Side-chain replacements in a nanobody against an Nlp-family regulator

The target, an Nlp-family transcriptional regulator from Rhodospirillales: MALANQHPEDVKAAVRKTGITLTALGIRAGIPGATVRKCLYTPCPKGNRVVADYLGLDLFALWPEWYDRDGNRLSSRSRKTSAARSAGHRQKAAAA

The starting nanobody: EVQLVESGGGLVQAGGSLRLSCVASGIDLEDNMMAWYRQPPGNERDWVATIARELINYADSVKGRFTVSRDNAKNTLYLQMNSLEPEDTATYYCWDVGNRIWGQGTLVTVSS

Co-folded model of the target and the binder:
């Protein structure tokens, strides 16, 4: 795959291996733990930057589908498959 | 003692290939999230690639030329570098994200 984000479970594991939870990371950064968890599945620049900075990685090192090399959010969507056949919206929600 | 040791750097002509190794001791790499970074002379560290359990992603500048792999039996992370260009000249570092440990680096010099 040319552009693929790191799997949310692998990002969670990386944070836990440092000795803290996503909730604890949120507390440190002054954002809700739910925001930190959600940002692993959908672009949320504030949460994404908190996680990336904590792990010592660039945003696009973790989420090249969402960010360019300079850390700017990619415009709506790249050339991802719009696999939204008639029911595509529900499929996207289920993936979150 | 926990450490990562990079090796395999050296001088190579443009168009050539090198294979870098990052050997871990004191920890098991397993499926840890790891990254390769490089620091060109006089510049900041620059991201090269990230590997986790299932996925490897690469910086656009190296995509198609560099390949990351991991051999857990040897506790080693590899970076195969092909079609090297002078712009690839840098000290290359491996980073174990979860354990928050850098290797000491191995120098790659690509001559034109």
């Amino acid at each position: 795959m040319a552009l693929a984000n790191q799997h949310p479970e692998d990002v969670k594991a990386a944070v836990r291996k440092t000795g803290i939870t996503l909730t604890a990371l949120g507390i440190r950064a002054g954002i809700p733990g739910a925001t930190v968890r959600k940002c692993l599945y959908t672009p949320c620049p504030k949460g994404n930057r908190v996680v990336a900075d904590y792990l010592g990685l660039d945003l696009f090192a973790l989420w090249p589908e969402w960010y360019d090399r300079d850390g700017n959010r990619l415009s709506s969507r790249s050339r991802k498959t719009s696999a939204a056949r008639s029911a595509g919206h529900r499929q996207k929600a289920a993936a979150a | 003692e926990v450490q990562l040791v990079e090796s395999g750097g050296g001088l190579v002509q443009a168009g050539g290939s090198l294979r870098l190794s990052c050997v871990a001791s004191g920890i098991d790499l397993e499926d840890n999230m790891m990254a390769w970074y490089r620091q060109p002379p006089g510049n900041e560290r620059d991201w090269v690639a990230t590997i986790a359990r299932e996925l490897i992603n690469y910086a656009d500048s190296v995509k198609g030329r560099f390949t990351v792999s991991r051999d857990n039996a040897k506790n080693t992370l590899y970076l195969q570098m092909n079609s090297l260009e002078p712009e690839d000249t840098a000290t290359y570092y491996c980073w174990d994200v979860g354990n928050r440990i850098w290797g000491q680096g191995t120098l790659v010099t690509v001559s034109s």

The site comprised the target's N-terminal loop, a helical stretch carrying D10, A14 and K17, and a largely hydrophobic patch from Y54 to A61. The nanobody's CDR2 lay near target D10, CDR1 reached K17, and CDR3 and the framework covered the patch. Numbering runs sequentially along each chain, without an antibody scheme. All structures and binding effects here were computed, and none was tested at the bench. Each step was compared with the parent, the best design up to that point.

1. The first step combined E54L in CDR2, where the glutamate had no steady contact, with G98Y in CDR3, where the glycine grazed target A14, K17 and T18. Predicted binding improved, and this became the parent. Binder L54 packed on target H7 and D10, its backbone hydrogen-bonding to D10, while Y98 lay against target K17 and T18. Binder E30 also gained a salt bridge to K17. Removing an acid near D10 and filling the space beside K17 could both have helped.

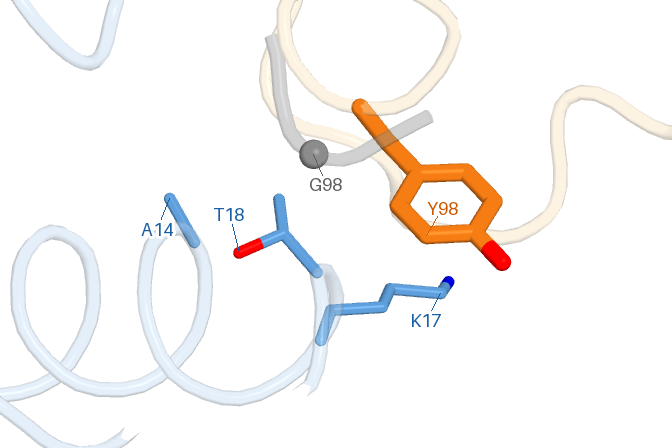
G98Y beside target A14, K17 and T18, with the old side chain gray, the new one orange and target residues blue. Here and below, any dashes link polar atoms that lie close in one sampled model; the description keeps to bonds found in a majority of the models.

2. L54D exchanged the leucine on target H7 and D10 for an acid. The variant scored below the parent. The aspartate found no steady partner, and binder residues 53 to 55 lost their backbone hydrogen bonds to D10. Repulsion between the carboxylates probably displaced the loop.

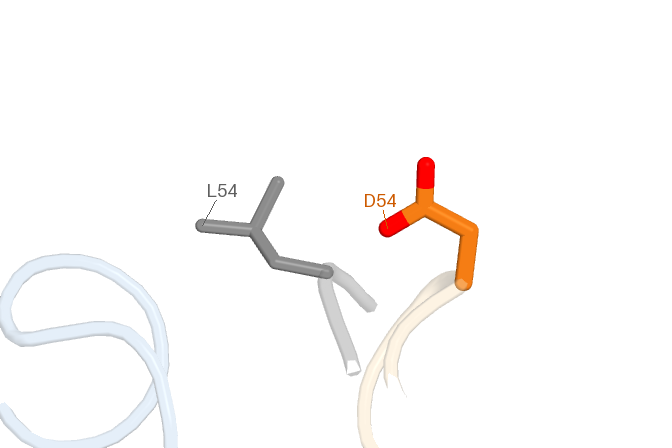
L54D, with the old binder laid onto the new pose and no target residue near enough to draw.

3. T50E replaced a CDR2 threonine that only brushed target Q6. The predicted loss was large, and the complex could not be modelled with confidence. A longer, charged side chain may not fit there, though no reliable contacts were available to show it.

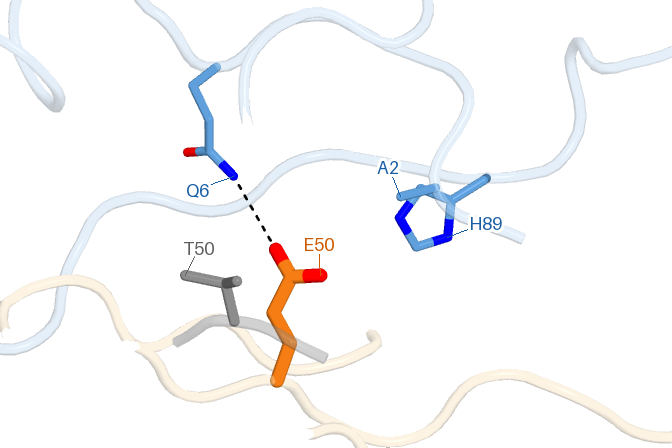
T50E with target A2, Q6 and H89.

4. L54Y put an aromatic ring in place of the leucine against target H7 and D10. The modelled interaction got weaker. The tyrosine kept those contacts and reached target E9, but binder N57 lost its hydrogen bond to target Q6. The ring's bulk may have shifted the rest of CDR2.

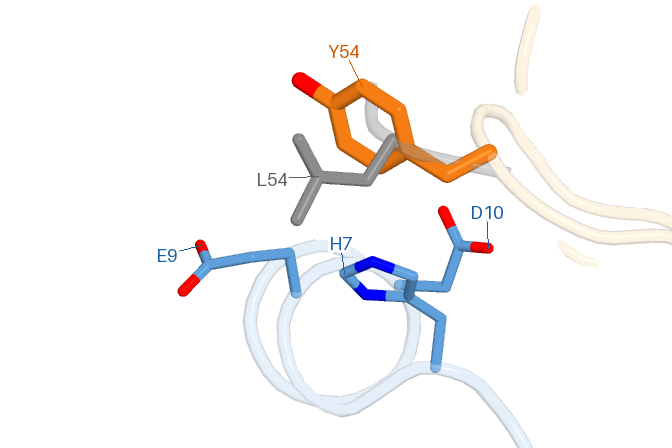
L54Y with target H7, E9 and D10.

5. A52P and L54I changed two CDR2 residues that packed on target D10, the leucine also touching H7. The predicted effect was strongly negative, with no dependable binding mode. Proline could have distorted the loop's backbone, but this step alone could not separate the two replacements.

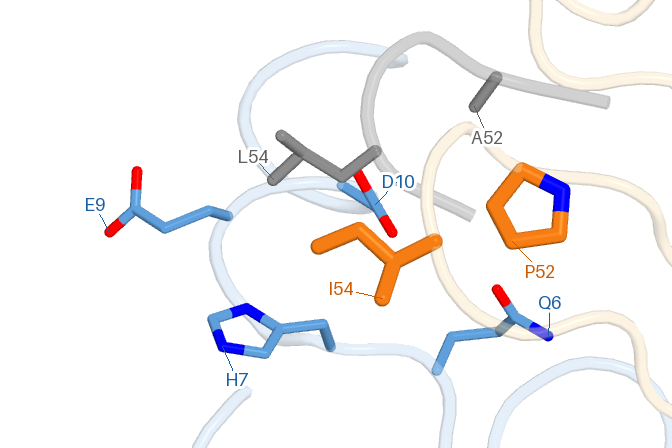
A52P and L54I with target Q6, H7, E9 and D10.

6. Next came L55T and V97M. Binder L55 had packed on target H7 and bonded to D10 through its backbone, while V97 in CDR3 had rested on target L55 and L57. The pair scored far below the parent. The threonine added hydrogen bonds to target Q6 and D10, the methionine traded target L57 for A14, and binder E30 lost its salt bridge to K17. The new polar contacts apparently did not make up for what was lost, though either replacement could be responsible.

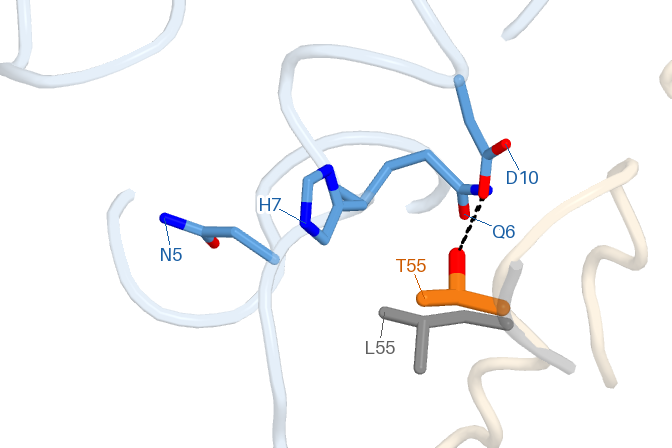
L55T with target N5, Q6, H7 and D10.

7. L54I and L55M replaced neighbouring binder leucines, both packed on target H7 and backbone-bonded to D10. The result was a predicted gain and a new parent. Both residues kept those contacts, and I54 also touched target E9. A better hydrophobic fit is plausible, although the contacts changed too little to say which replacement mattered. That isoleucine was tolerated here points to proline as the trouble in step 5.

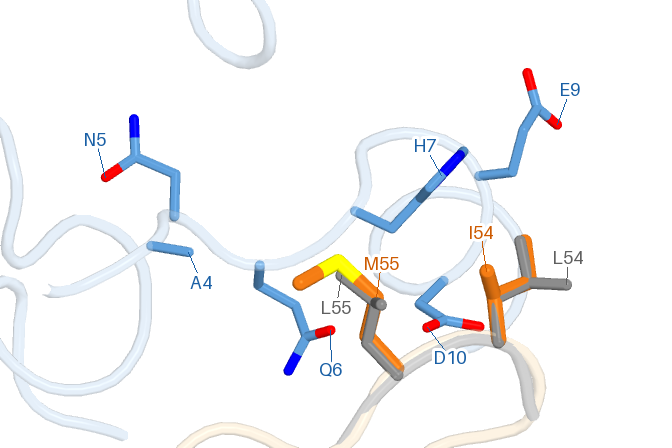
L54I and L55M with target A4, N5, Q6, H7, E9 and D10.

8. Y98K replaced the CDR3 tyrosine lying on target K17 and T18. Predicted binding improved, and the lysine was carried forward. It packed on K17 alone, while binder R100 gained a hydrogen bond to target Y54. A lysine beside a lysine is not an obvious match, but its methylene chain may pack while the charge points toward solvent. The contacts explain the gain only partly.

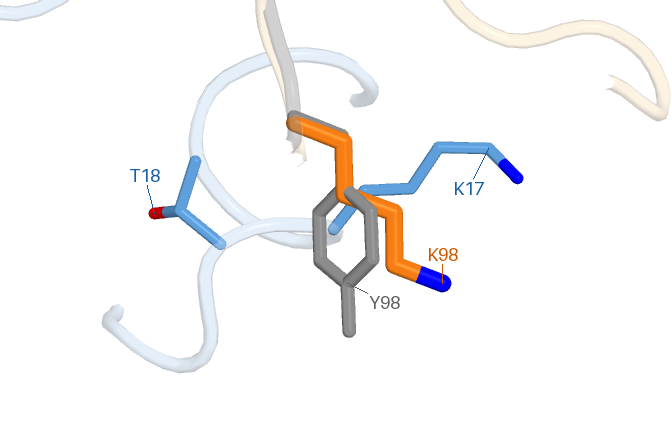
Y98K with target K17 and T18, the old binder laid onto the new pose.

9. A52L enlarged the alanine against target D10, and Y58Q replaced a CDR2 tyrosine that scarcely reached target L3. A large predicted loss followed, and the nanobody's placement became uncertain. Crowding at position 52 seems likely, but Y58Q may have contributed.

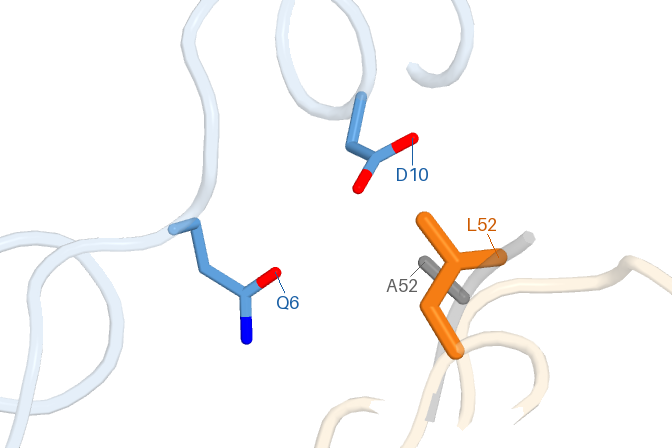
A52L with target Q6 and D10.

10. K98G removed the side chain packed on target K17, restoring the original glycine. The modelled interaction became much weaker. The glycine made only glancing contact, binder E30 and D31 both lost salt bridges to K17, and M55 lost its backbone bond to target D10. A substantial side chain at 98, whether tyrosine or lysine, may help hold K17 where CDR1 can reach it.

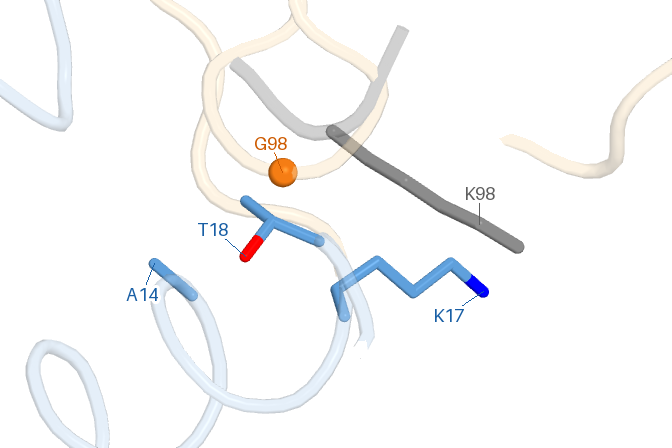
K98G with target A14, K17 and T18.

11. D31G and N32F altered two CDR1 partners of target K17, one salt-bridged and the other hydrogen-bonded to it. The predicted effect was negative. The phenylalanine packed on K17, the glycine had no steady contact, and binder E30's salt bridge also disappeared. Nonpolar packing seems a poor substitute for polar groups around this lysine.

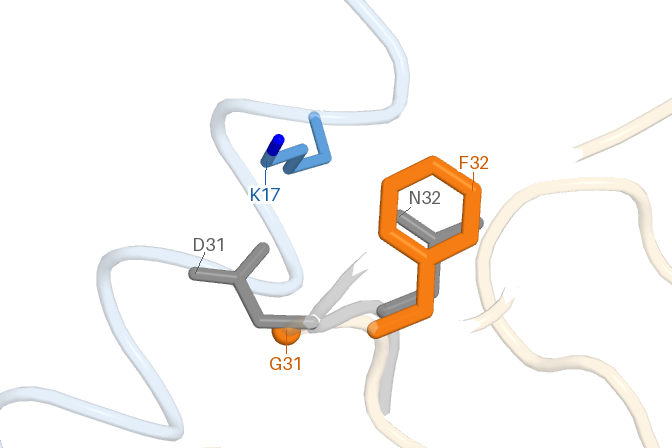
D31G and N32F with target K17.

12. I54T replaced the isoleucine on target H7 and D10, while W95F replaced a CDR3 tryptophan that packed on target G56 and L57 and hydrogen-bonded to the backbone of target L55. Predicted binding was essentially unchanged, and the parent was kept. The phenylalanine retained the packing without the hydrogen bond. The threonine left H7 but added a hydrogen bond to D10, while binder R53 and M55 lost theirs. Both replacements may be tolerated, or their effects may have cancelled.

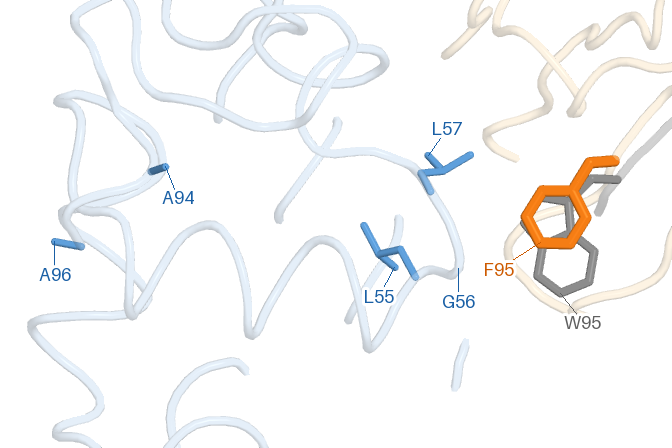
W95F with target L55, G56, L57, A94 and A96.

13. A52H and K98N changed the residues packed on target D10 and K17, respectively. The variant scored far below the parent and gave no trustworthy pose. As in steps 5 and 9, a larger residue at 52 may have lacked room, though shortening the side chain at 98 could also have cost.

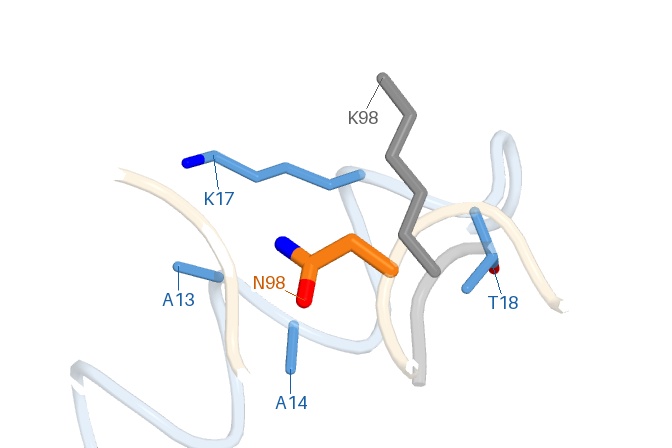
K98N with target A13, A14, K17 and T18.

14. N32R replaced the asparagine hydrogen-bonded to target K17, and I54D the isoleucine on target H7 and D10. Predicted binding was sharply reduced. The arginine hardly met K17, binder E30 and D31 lost their salt bridges, and the new aspartate sat close to D10. Like charges probably repelled at both places.

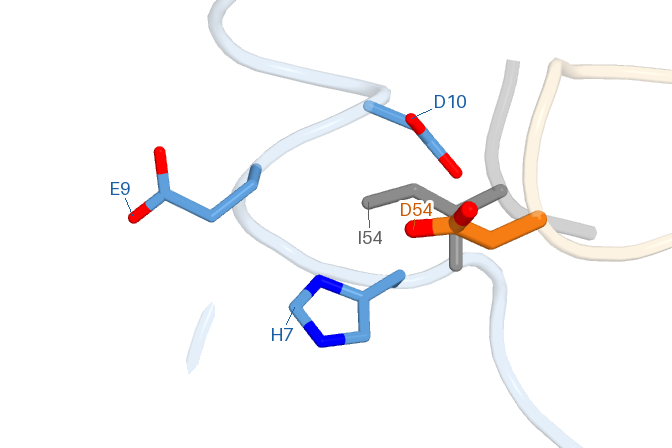
I54D with target H7, E9 and D10.

15. N32R was then made alone, again replacing K17's hydrogen-bond partner. This gave a predicted loss, smaller than in step 14. Both salt bridges to target K17 vanished again, suggesting that the arginine's charge or bulk was enough to disrupt them. The extra loss in step 14 therefore appears to have come from I54D.

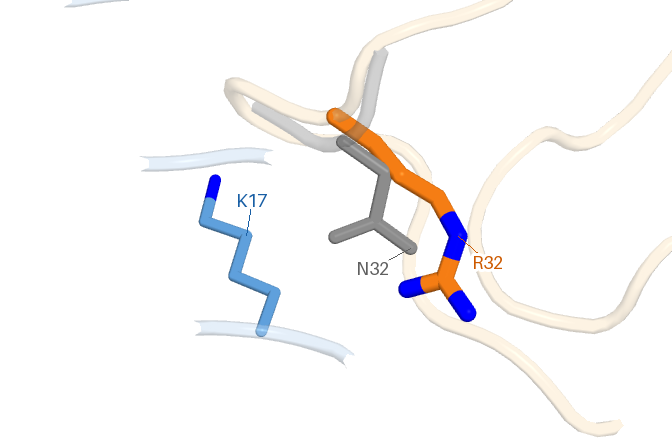
N32R with target K17.

16. M33K replaced the CDR1 methionine nestled among target Q6, D10, V11 and A14. The predicted loss was large, leaving no confidently placed complex. Despite the nearby D10, burying a charge against V11 and A14 was probably too costly.

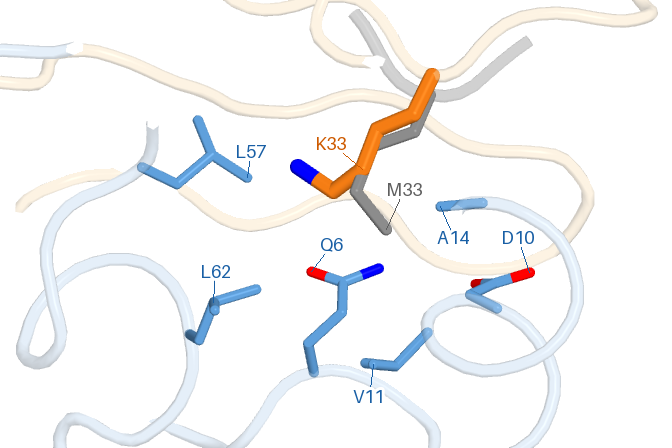
M33K laid onto the earlier design's pose, with target Q6, D10, V11, A14, L57 and L62.

The best design came from step 8 and differed from the start by E54I, L55M and G98K. Its predicted binding was far better than the start's, and its interface was modelled with confidence.

The final nanobody: EVQLVESGGGLVQAGGSLRLSCVASGIDLEDNMMAWYRQPPGNERDWVATIARIMINYADSVKGRFTVSRDNAKNTLYLQMNSLEPEDTATYYCWDVKNRIWGQGTLVTVSS

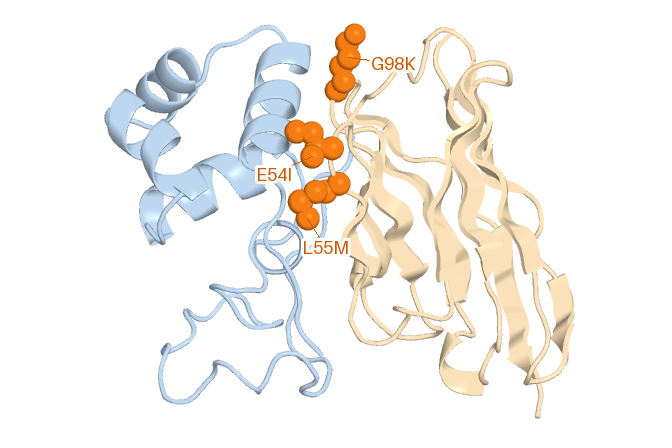
The whole final complex, target pale blue and binder pale orange, with side chains that differ from the start as orange spheres.

The predictions favor a binder that meets target D10 with CDR2 backbone hydrogen bonds and covers target H7 with medium-sized hydrophobic residues, here I54 and M55. Around target K17 they favor acids at binder positions 30 and 31, a neutral hydrogen-bonding residue at 32 and a long side chain at 98, where lysine did best. Binder M33 supplies nonpolar packing on target V11 and A14. Binder Y37, W47, W95, V97 and R100 cover the target's Y54 to A61 patch, though these were tested little or not at all. The predictions argue against acids at binder 50 or 54, tyrosine at 54, positive charge at 32 or 33, and glycine at 98. Position 52 is probably best left as alanine, although it was never changed on its own.